# Mutational analysis of an antibody Fv against a HigB family toxin

The target was a type II toxin-antitoxin system HigB family toxin from Cyanophyceae.

Target sequence: MLLWYERTTENDFAGLTEVRQVFPSTDGVGNFVVFNIGGNKYRLITYIDWAAQFVFIRAVLTHAEYDKEAWKNDDWYQSS

Starting Fv, with heavy (HC) and light (LC) chains each numbered sequentially: VH: EVQLVESGGGLVQPGGSLRLSCAASGFTLSFYEMHWVRQSPGKGLEWVARIVPLFAVKRYADSVKGRFTISADTSKNTAYLQMNSLRAEDTAIYYCSRGRGIPTAALDYWGQGTLVTVSS VL: DIQMTQSPILLSASVGDRVTITCRASQDIRRSLAWYQQRTNGSPRLLIYSANYLQSGVPSRFSGSRSGTDFTLTISSLQPEDEADYYCQQERYSLLTFGAGTKVEIK

Modelled complex:
Amino acid sequence: MLLWYERTTENDFAGLTEVRQVFPSTDGVGNFVVFNIGGNKYRLITYIDWAAQFVFIRAVLTHAEYDKEAWKNDDWYQSS
Amino acid sequence: EVQLVESGGGLVQPGGSLRLSCAASGFTLSFYEMHWVRQSPGKGLEWVARIVPLFAVKRYADSVKGRFTISADTSKNTAYLQMNSLRAEDTAIYYCSRGRGIPTAALDYWGQGTLVTVSS
Amino acid sequence: DIQMTQSPILLSASVGDRVTITCRASQDIRRSLAWYQQRTNGSPRLLIYSANYLQSGVPSRFSGSRSGTDFTLTISSLQPEDEADYYCQQERYSLLTFGAGTKVEIK
Repeated sequence: MLLWYERTTENDFAGLTEVRQVFPSTDGVGNFVVFNIGGNKYRLITYIDWAAQFVFIRAVLTHAEYDKEAWKNDDWYQSS
Repeated sequence: EVQLVESGGGLVQPGGSLRLSCAASGFTLSFYEMHWVRQSPGKGLEWVARIVPLFAVKRYADSVKGRFTISADTSKNTAYLQMNSLRAEDTAIYYCSRGRGIPTAALDYWGQGTLVTVSS
Repeated sequence: DIQMTQSPILLSASVGDRVTITCRASQDIRRSLAWYQQRTNGSPRLLIYSANYLQSGVPSRFSGSRSGTDFTLTISSLQPEDEADYYCQQERYSLLTFGAGTKVEIK
């Protein structure tokens, strides 16, 4: 948890490629960016405003909750 | 709709204590940076403290370190500011506010403020 | 510590005028600067974030710009409801620092 916060605040990311250099397991799913955190215990569901350099946390899910895909019902989510 | 409502201000003597509350609605408080900012005629707007509950991050201005404690109760969606050893220079309107995202560069919602007066 | 120097302290202008307020950071803060409006007896309201991005619900007559450590808030055509105090704020180095404010009056 804290390591993600520290590394995210220390870096300016231009896109998913730069994010993956710091967080190699990061996945792009539609317009969301999904991080593995807490030693792979959790999925951090985010939206990133690349131009303004903001990360918006949408959910923190277990693997089981992530696999149910209910997080795709988020009003911010767009599949493409 | 996003709302922030401060409470707990009042008149207190120097050396006294107060606890401020910031009740949040319309968003999940633990996913955001939450801030206290105070305003006085002599010093204008002054940042006091922030908390990022999801990451257990707390930061304080030098003027309040050791005297003030920021906290959150995520089950109540509420942030708190415990103010101890109050001084006359702590007299101000105290606002709670929300950081727009991570990292915080802008405070996008503010409460109405609560007045703290420290006077004999 | 980062100091934010805001000018002018007081600005008096007519409705329809173009108004410019400046804020200078004592160190490089990249684009980590916000502008706020505070009307009499009101709370601060975010206008501009990340130097030049307009907050949702803010009229398009407001704009922000950056040149190095110099930041500018512009109101392209001053309206009566724009009479307020205006503040800049930075958050580059883990602390939030506000400028001293600019009072905008309608003459």

All structures and effects on binding were computed, and none was tested experimentally.

## Step 1. HC p.Ile102Arg

HC Ile102, in CDR-H3, packed against target Trp4, Tyr5 and Ile57 and formed a main-chain hydrogen bond with Val55. Its replacement by arginine underperformed the starting design in silico. Arginine kept that bond, hydrogen-bonded to Tyr5 and reached Thr9, but left Trp4 and Ile57. A long, charged side chain probably suited this hydrophobic patch poorly.

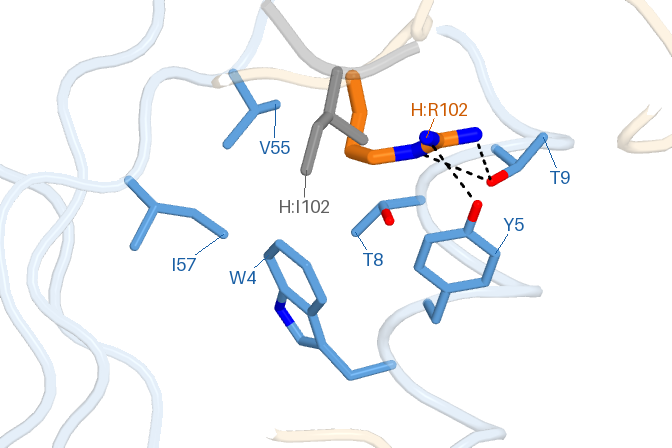
HC p.Ile102Arg with target Trp4, Tyr5, Val55 and Ile57; in all close-ups, the old side chain is gray, the new one orange and the target blue. Here and below, any dashes link polar atoms that lie close in one sampled model; the discussion ignores those that don't recur across predictions.

## Step 2. HC p.Phe55Asn

In CDR-H2, HC Phe55 lay against target Met1, Trp4, Tyr5 and Ile57. Predicted affinity fell sharply with asparagine. No reliable binding orientation emerged, so its contacts could not be assigned, but a small amide would be unlikely to replace a ring among these nonpolar and aromatic groups.

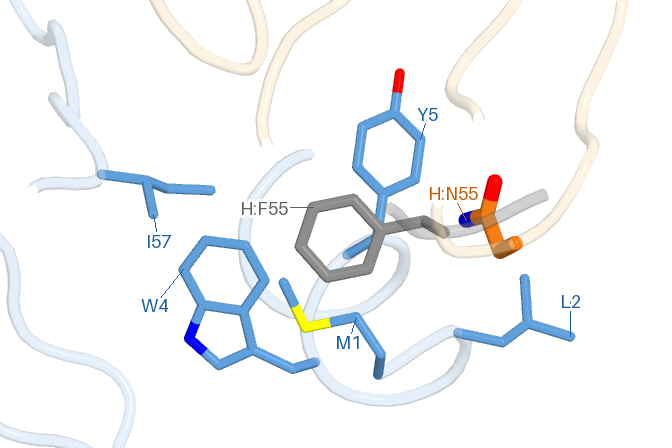
HC p.Phe55Asn near target Met1, Trp4, Tyr5 and Ile57.

## Step 3. HC p.Leu54Ile/LC p.Ser50Phe

HC Leu54 (CDR-H2) touched target Ile57 and Val60, while LC Ser50 (CDR-L2) rested on target Ala52 and hydrogen-bonded to its backbone. Together, the mutations were predicted to be deleterious. Isoleucine retained only Val60, and phenylalanine exchanged the hydrogen bond for packing along Ala51, Ala52 and Gln53. Either loss could have been responsible.

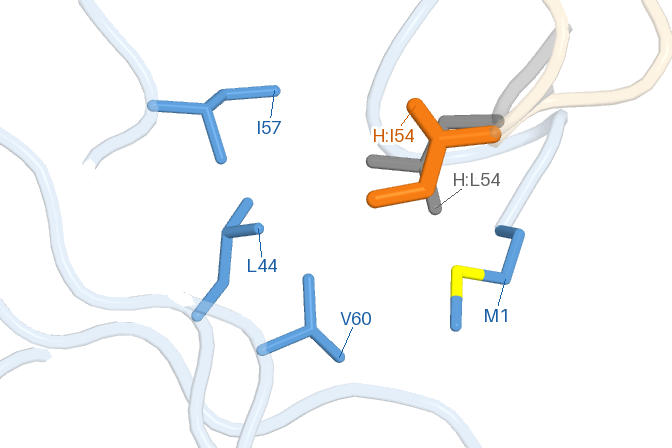
HC p.Leu54Ile with target Met1, Leu44, Ile57 and Val60.

## Step 4. HC p.Gly101Ser

HC Gly101, in CDR-H3, only grazed the target strand from Phe54 to Phe56. Serine was expected to reduce affinity. It added packing against target Phe54, so the contacts did not explain the result; the loop may have needed glycine's conformational freedom.

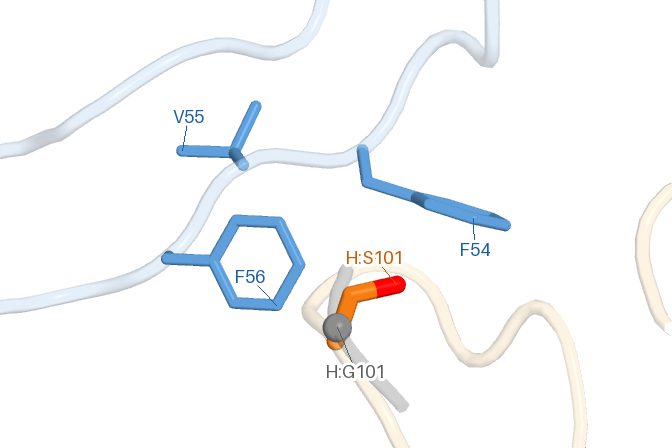
HC p.Gly101Ser beside target Phe54, Val55 and Phe56.

## Step 5. HC p.Phe31Gln

The ring of HC Phe31, in CDR-H1, covered target Ile57, Arg58, Ala59 and Val60. Glutamine was predicted to destabilize the complex, and the starting design remained the current lead. The new side chain merely brushed Ile57 and Arg58, suggesting that a flexible amide could not cover the strand as a flat ring did.

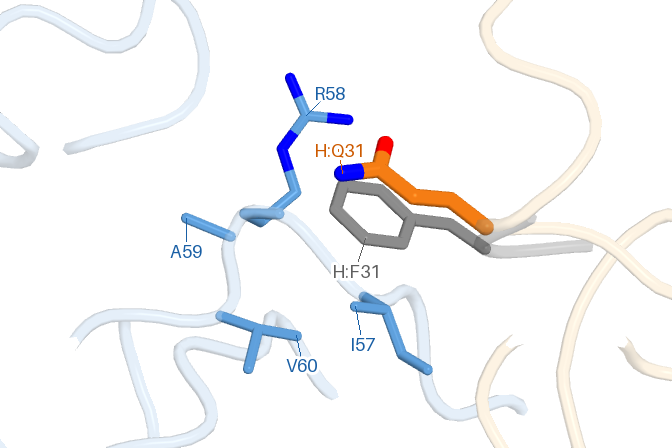
HC p.Phe31Gln with target Ile57, Arg58, Ala59 and Val60.

## Step 6. HC p.Leu54Phe/p.Arg100Gln

HC Leu54 contacted target Ile57 and Val60, and HC Arg100 (CDR-H3) lay along target Phe54 and Phe56. The double mutant underperformed in silico. Phenylalanine kept Val60 but traded Ile57 for Met1 and Ile37, while glutamine retained only Phe56. HC Phe31 also lost target Ala59, and LC Tyr49 and Ser50 stopped packing on target Ala52. The Fv may have shifted, although neither mutation could be singled out.

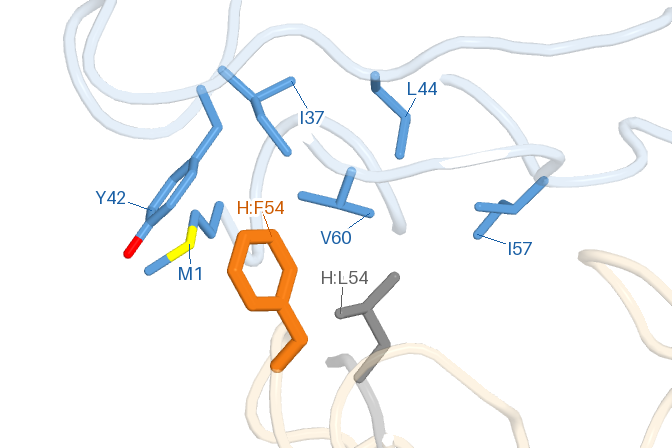
HC p.Leu54Phe among target Met1, Ile37, Ile57 and Val60.

## Step 7. LC p.Tyr49Ile

The framework residue LC Tyr49 packed against target Ala52 and Phe54. With isoleucine, predicted affinity fell. Only the Phe54 contact survived, probably because the shorter, branched side chain could not span both residues.

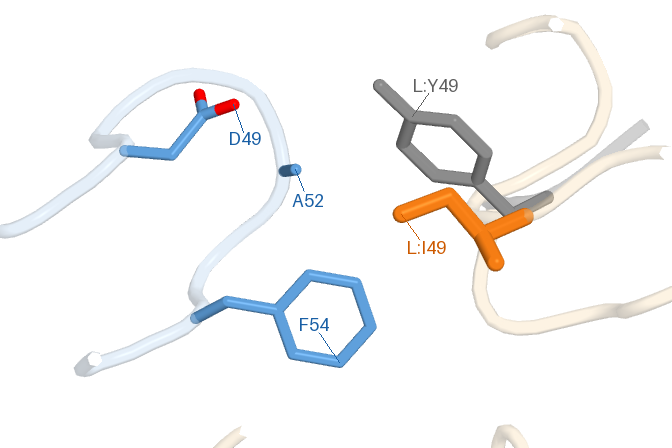
LC p.Tyr49Ile with target Asp49, Ala52 and Phe54.

## Step 8. HC p.Thr104Arg

HC Thr104, in CDR-H3, had no consistent contact with the target. The arginine variant was expected to enhance affinity and became the current lead. Arg104 formed a salt bridge with target Asp12, hydrogen-bonded to the Gln53 backbone and packed against Phe54. Elsewhere, HC Arg100 gained a salt bridge with target Asp49, and HC Ala106 met target Phe54. Arginine's length and charge apparently engaged an acidic site beyond threonine's reach.

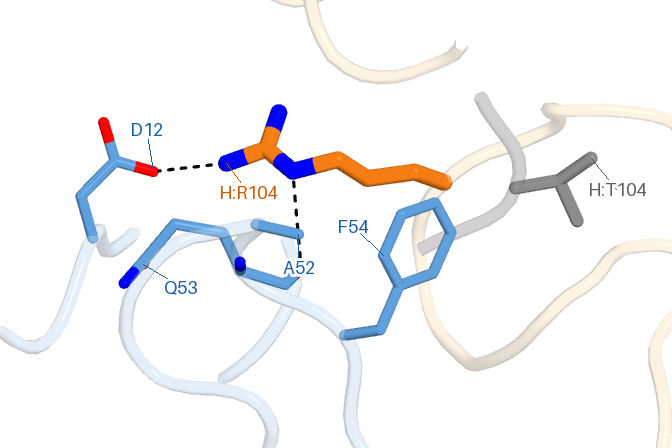
HC p.Thr104Arg with target Asp12, Ala52, Gln53 and Phe54.

## Step 9. HC p.Phe55Ser

In the current lead, HC Phe55 still packed against target Met1, Trp4, Tyr5 and Ile57. Serine was predicted to be strongly deleterious. It touched only Met1 and Tyr5. HC Phe31 lost target Val60 and LC Ser50 lost its packing on target Ala52, although LC Tyr53 gained a hydrogen bond to the target Ala51 backbone. As with asparagine, the likely cause was the removal of a large hydrophobic anchor.

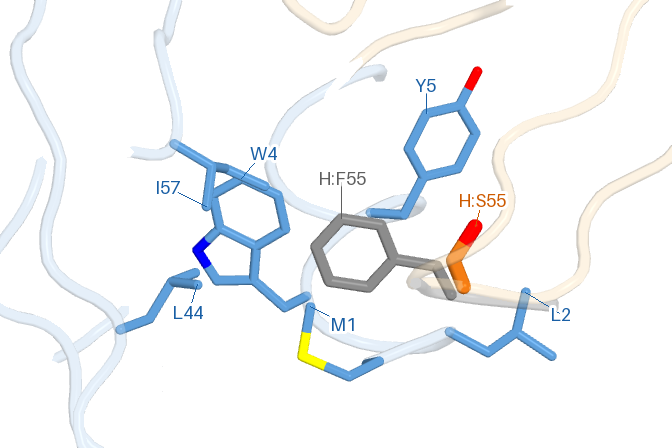
HC p.Phe55Ser with target Met1, Trp4, Tyr5 and Ile57.

## Step 10. HC p.Pro103Thr

HC Pro103, in CDR-H3, rested on Thr8 and Thr9 of the target helix. Predicted affinity rose with threonine, and the mutation joined HC Arg104 in the current lead. Thr103 extended the packing to target Trp4 and Tyr5. HC Ile102 moved its packing from target Tyr5 to Val55, and HC Arg104 gained hydrogen bonds to the backbone of target Thr9 and Asn11. Removing the proline ring may have let the loop settle more closely along the helix.

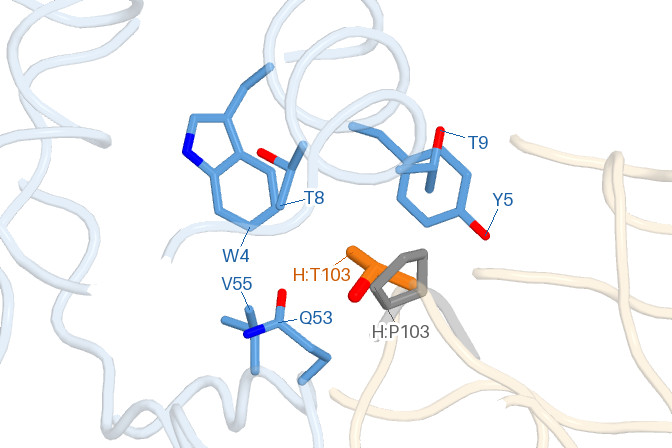
HC p.Pro103Thr beside target Trp4, Tyr5, Thr8 and Thr9.

## Step 11. LC p.Asn52Ser

LC Asn52, in CDR-L2, made no persistent target contact. Serine was predicted to be neutral and was not retained. It too stayed clear of the target, as might be expected for an exchange of small polar residues outside the interface.

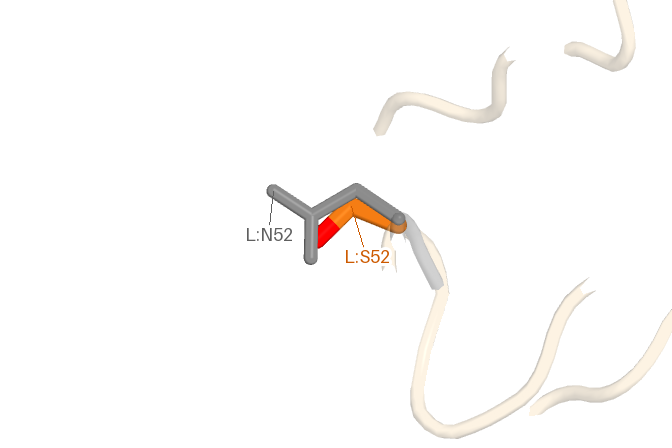
LC p.Asn52Ser, with no target residue close enough to be drawn.

## Step 12. HC p.Ile102Val

HC Ile102 now packed against target Trp4, Val55 and Ile57, with its main-chain hydrogen bond to Val55 intact. Valine left predicted affinity essentially unchanged, and isoleucine was kept. The same contacts and hydrogen bond persisted. Read alongside the arginine variant, this suggested that a branched hydrophobic side chain mattered more than its exact length.

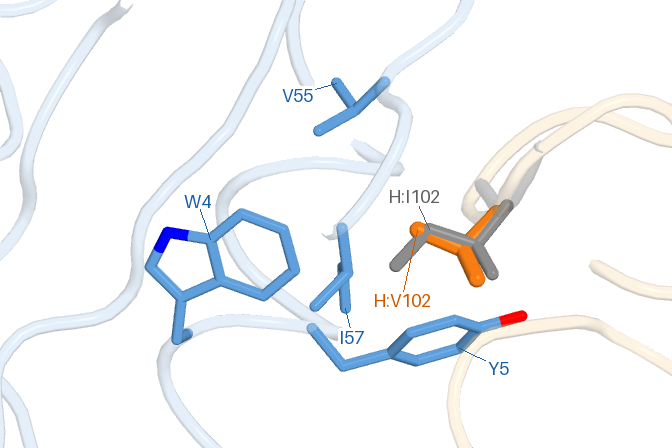
HC p.Ile102Val with target Trp4, Tyr5, Val55 and Ile57.

## Step 13. HC p.Arg100Val

HC Arg100 combined a salt bridge to target Asp49 with packing on Phe54 and Phe56. Valine underperformed the current lead in silico. It touched both rings but could not pair with the aspartate, and HC Ile102 shifted its packing from target Val55 back to Tyr5. The lost charge pair was the likeliest cause.

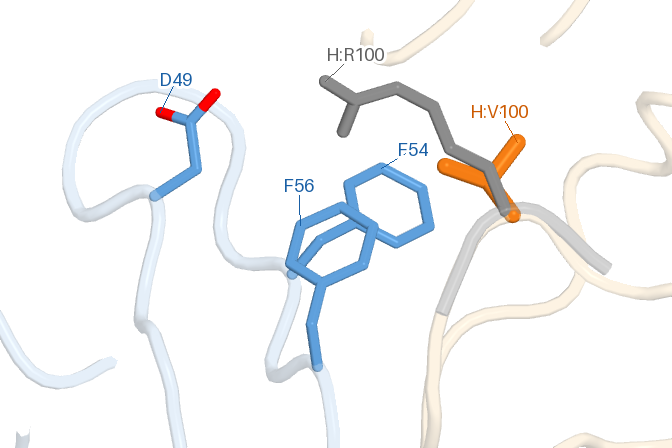
HC p.Arg100Val with target Asp49, Phe54 and Phe56.

## Step 14. LC p.Tyr53Phe/p.Leu95Pro

LC Tyr53 (CDR-L2) lay on target Ala51 and Ala52, whereas LC Leu95 (CDR-L3) had no stable target contact. The pair was predicted to stabilize the complex, and both mutations entered the current lead. Phe53 kept the alanine contacts and Pro95 remained off the target, but LC Arg92 gained a salt bridge with target Asp12. Proline may have shaped CDR-L3 to present that arginine, or the less polar ring may have suited the alanines; the contributions were not separated.

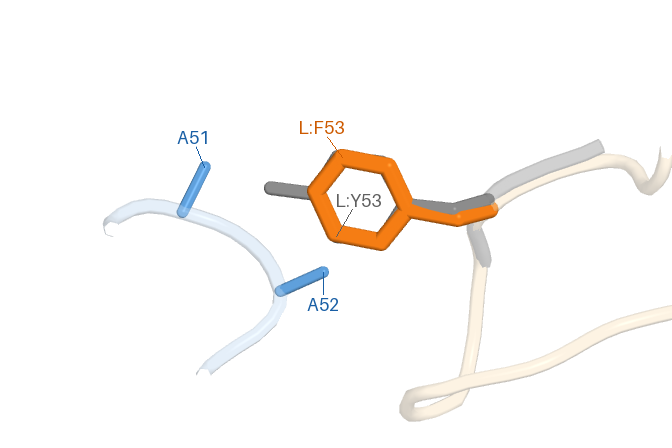
LC p.Tyr53Phe with target Ala51 and Ala52.

## Step 15. LC p.Ile29Val/p.Arg31Asn

In CDR-L1, LC Ile29 did not engage the target, and LC Arg31 only skimmed target Ala51. The double mutant performed comparably to the current lead in silico and was set aside. Neither new residue made a lasting contact, so both positions appeared peripheral.

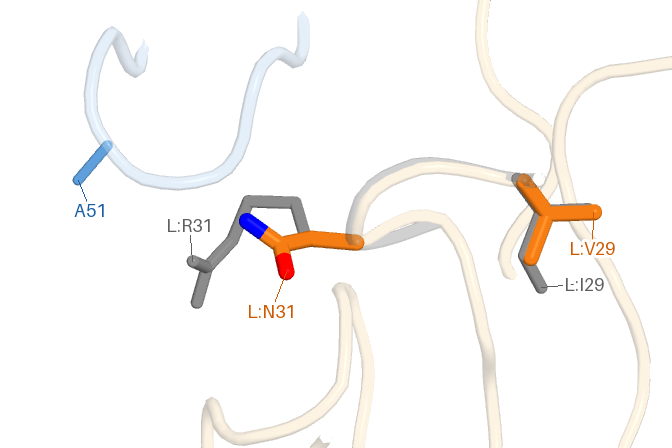
LC p.Ile29Val/p.Arg31Asn near target Ala51.

## Step 16. HC p.Phe31Tyr

At this stage, HC Phe31 covered target Ile57, Arg58 and Ala59. The effect of tyrosine was predicted to be neutral, and phenylalanine stayed. Tyrosine covered the same stretch, which glutamine had failed to do. The aromatic ring thus seemed to be the useful feature, with the hydroxyl merely tolerated.

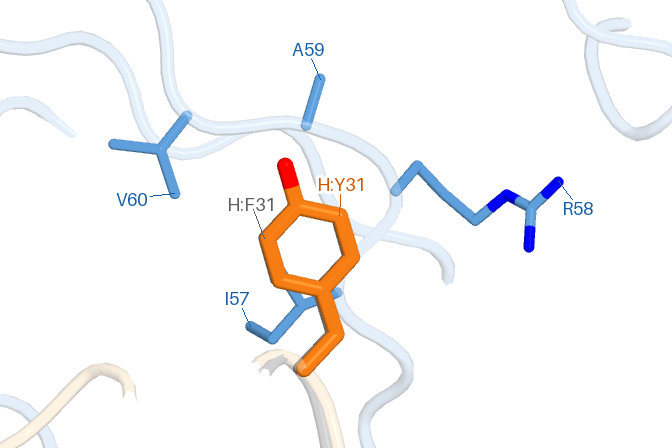
HC p.Phe31Tyr with target Ile57, Arg58, Ala59 and Val60.

## Step 17. HC p.Arg104Asn

HC Arg104 formed a salt bridge with target Asp12, hydrogen-bonded to the backbone of Thr9 and Asn11, and packed against Phe54. Asparagine was expected to reduce affinity substantially. It kept Phe54 and bonded to the Gln53 backbone, but lost Thr9, Asn11 and Asp12. Packing on target Tyr5 also passed from HC Thr103 to HC Ile102. Like the original threonine, asparagine probably lacked the reach and charge that this site favored.

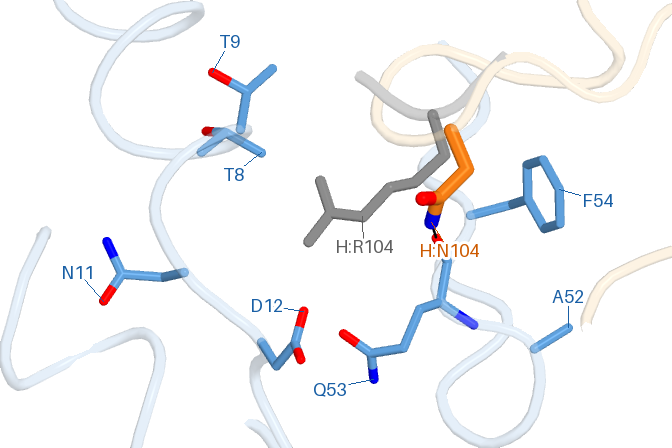
HC p.Arg104Asn with target Thr9, Asn11, Asp12, Gln53 and Phe54.

## Step 18. LC p.Tyr49Asn

LC Tyr49 still spanned target Ala52 and Phe54. Asparagine was predicted to destabilize the complex and was rejected. It retained only Phe54, and the variant's gains elsewhere, HC Glu33 packing on target Tyr5 and LC Arg31 bonding to the target Ala51 backbone, did not compensate. Since isoleucine had also lost Ala52, the ring's size and shape probably mattered more than polarity.

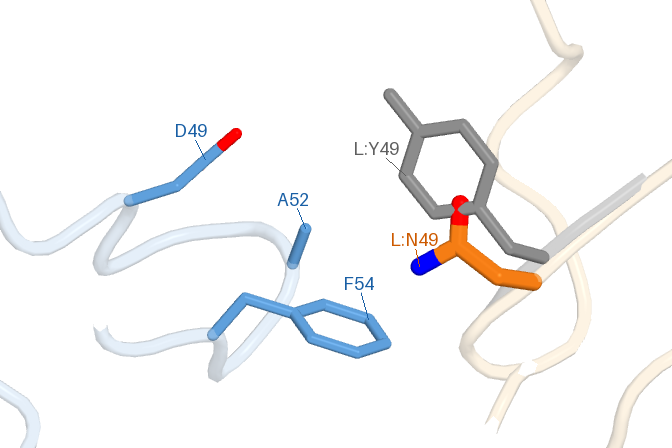
LC p.Tyr49Asn with target Asp49, Ala52 and Phe54.

## The final design and the target's preferences

The best design carried HC p.Pro103Thr/p.Thr104Arg and LC p.Tyr53Phe/p.Leu95Pro. It greatly outperformed the starting Fv in silico, and its interface was modeled with confidence.

Final sequence: VH: EVQLVESGGGLVQPGGSLRLSCAASGFTLSFYEMHWVRQSPGKGLEWVARIVPLFAVKRYADSVKGRFTISADTSKNTAYLQMNSLRAEDTAIYYCSRGRGITRAALDYWGQGTLVTVSS VL: DIQMTQSPILLSASVGDRVTITCRASQDIRRSLAWYQQRTNGSPRLLIYSANFLQSGVPSRFSGSRSGTDFTLTISSLQPEDEADYYCQQERYSPLTFGAGTKVEIK

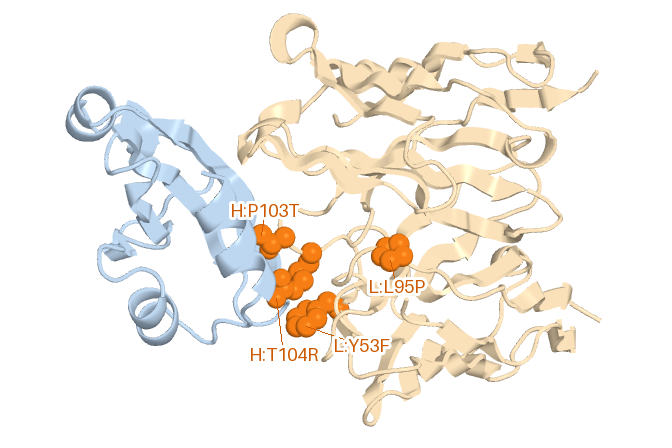
The final complex, with the target in pale blue, the Fv in pale orange and side chains that differ from the start as orange spheres.

The predictions favored hydrophobic coverage of the target's N-terminal helix and nearby strand. This meant phenylalanine at HC 55 against target Met1, Trp4 and Tyr5, isoleucine or valine at HC 102 against Trp4, Val55 and Ile57, and phenylalanine or tyrosine at HC 31 over Ile57 to Ala59. Tyrosine was preferred at LC 49, across target Ala52 and Phe54. Within CDR-H3, threonine was favored over proline at HC 103, and glycine over serine at HC 101.

The target's acidic residues favored long, positively charged partners. Arginine at HC 104 reached target Asp12 and the neighboring backbone, while arginine at HC 100 paired with target Asp49 and lay along Phe54 and Phe56. LC Arg30 and Arg92 also met Asp12, and HC Glu33 hydrogen-bonded to target Tyr5, but none of these was mutated. HC Leu54, LC Ser50, LC Phe53 and LC Pro95 were supported only by paired mutations.

Above all, the predictions argued against small polar residues at HC 55 and a short, neutral side chain at HC 104. They also disfavored arginine at HC 102, removal of the charge at HC 100, and loss of the ring at HC 31 or LC 49.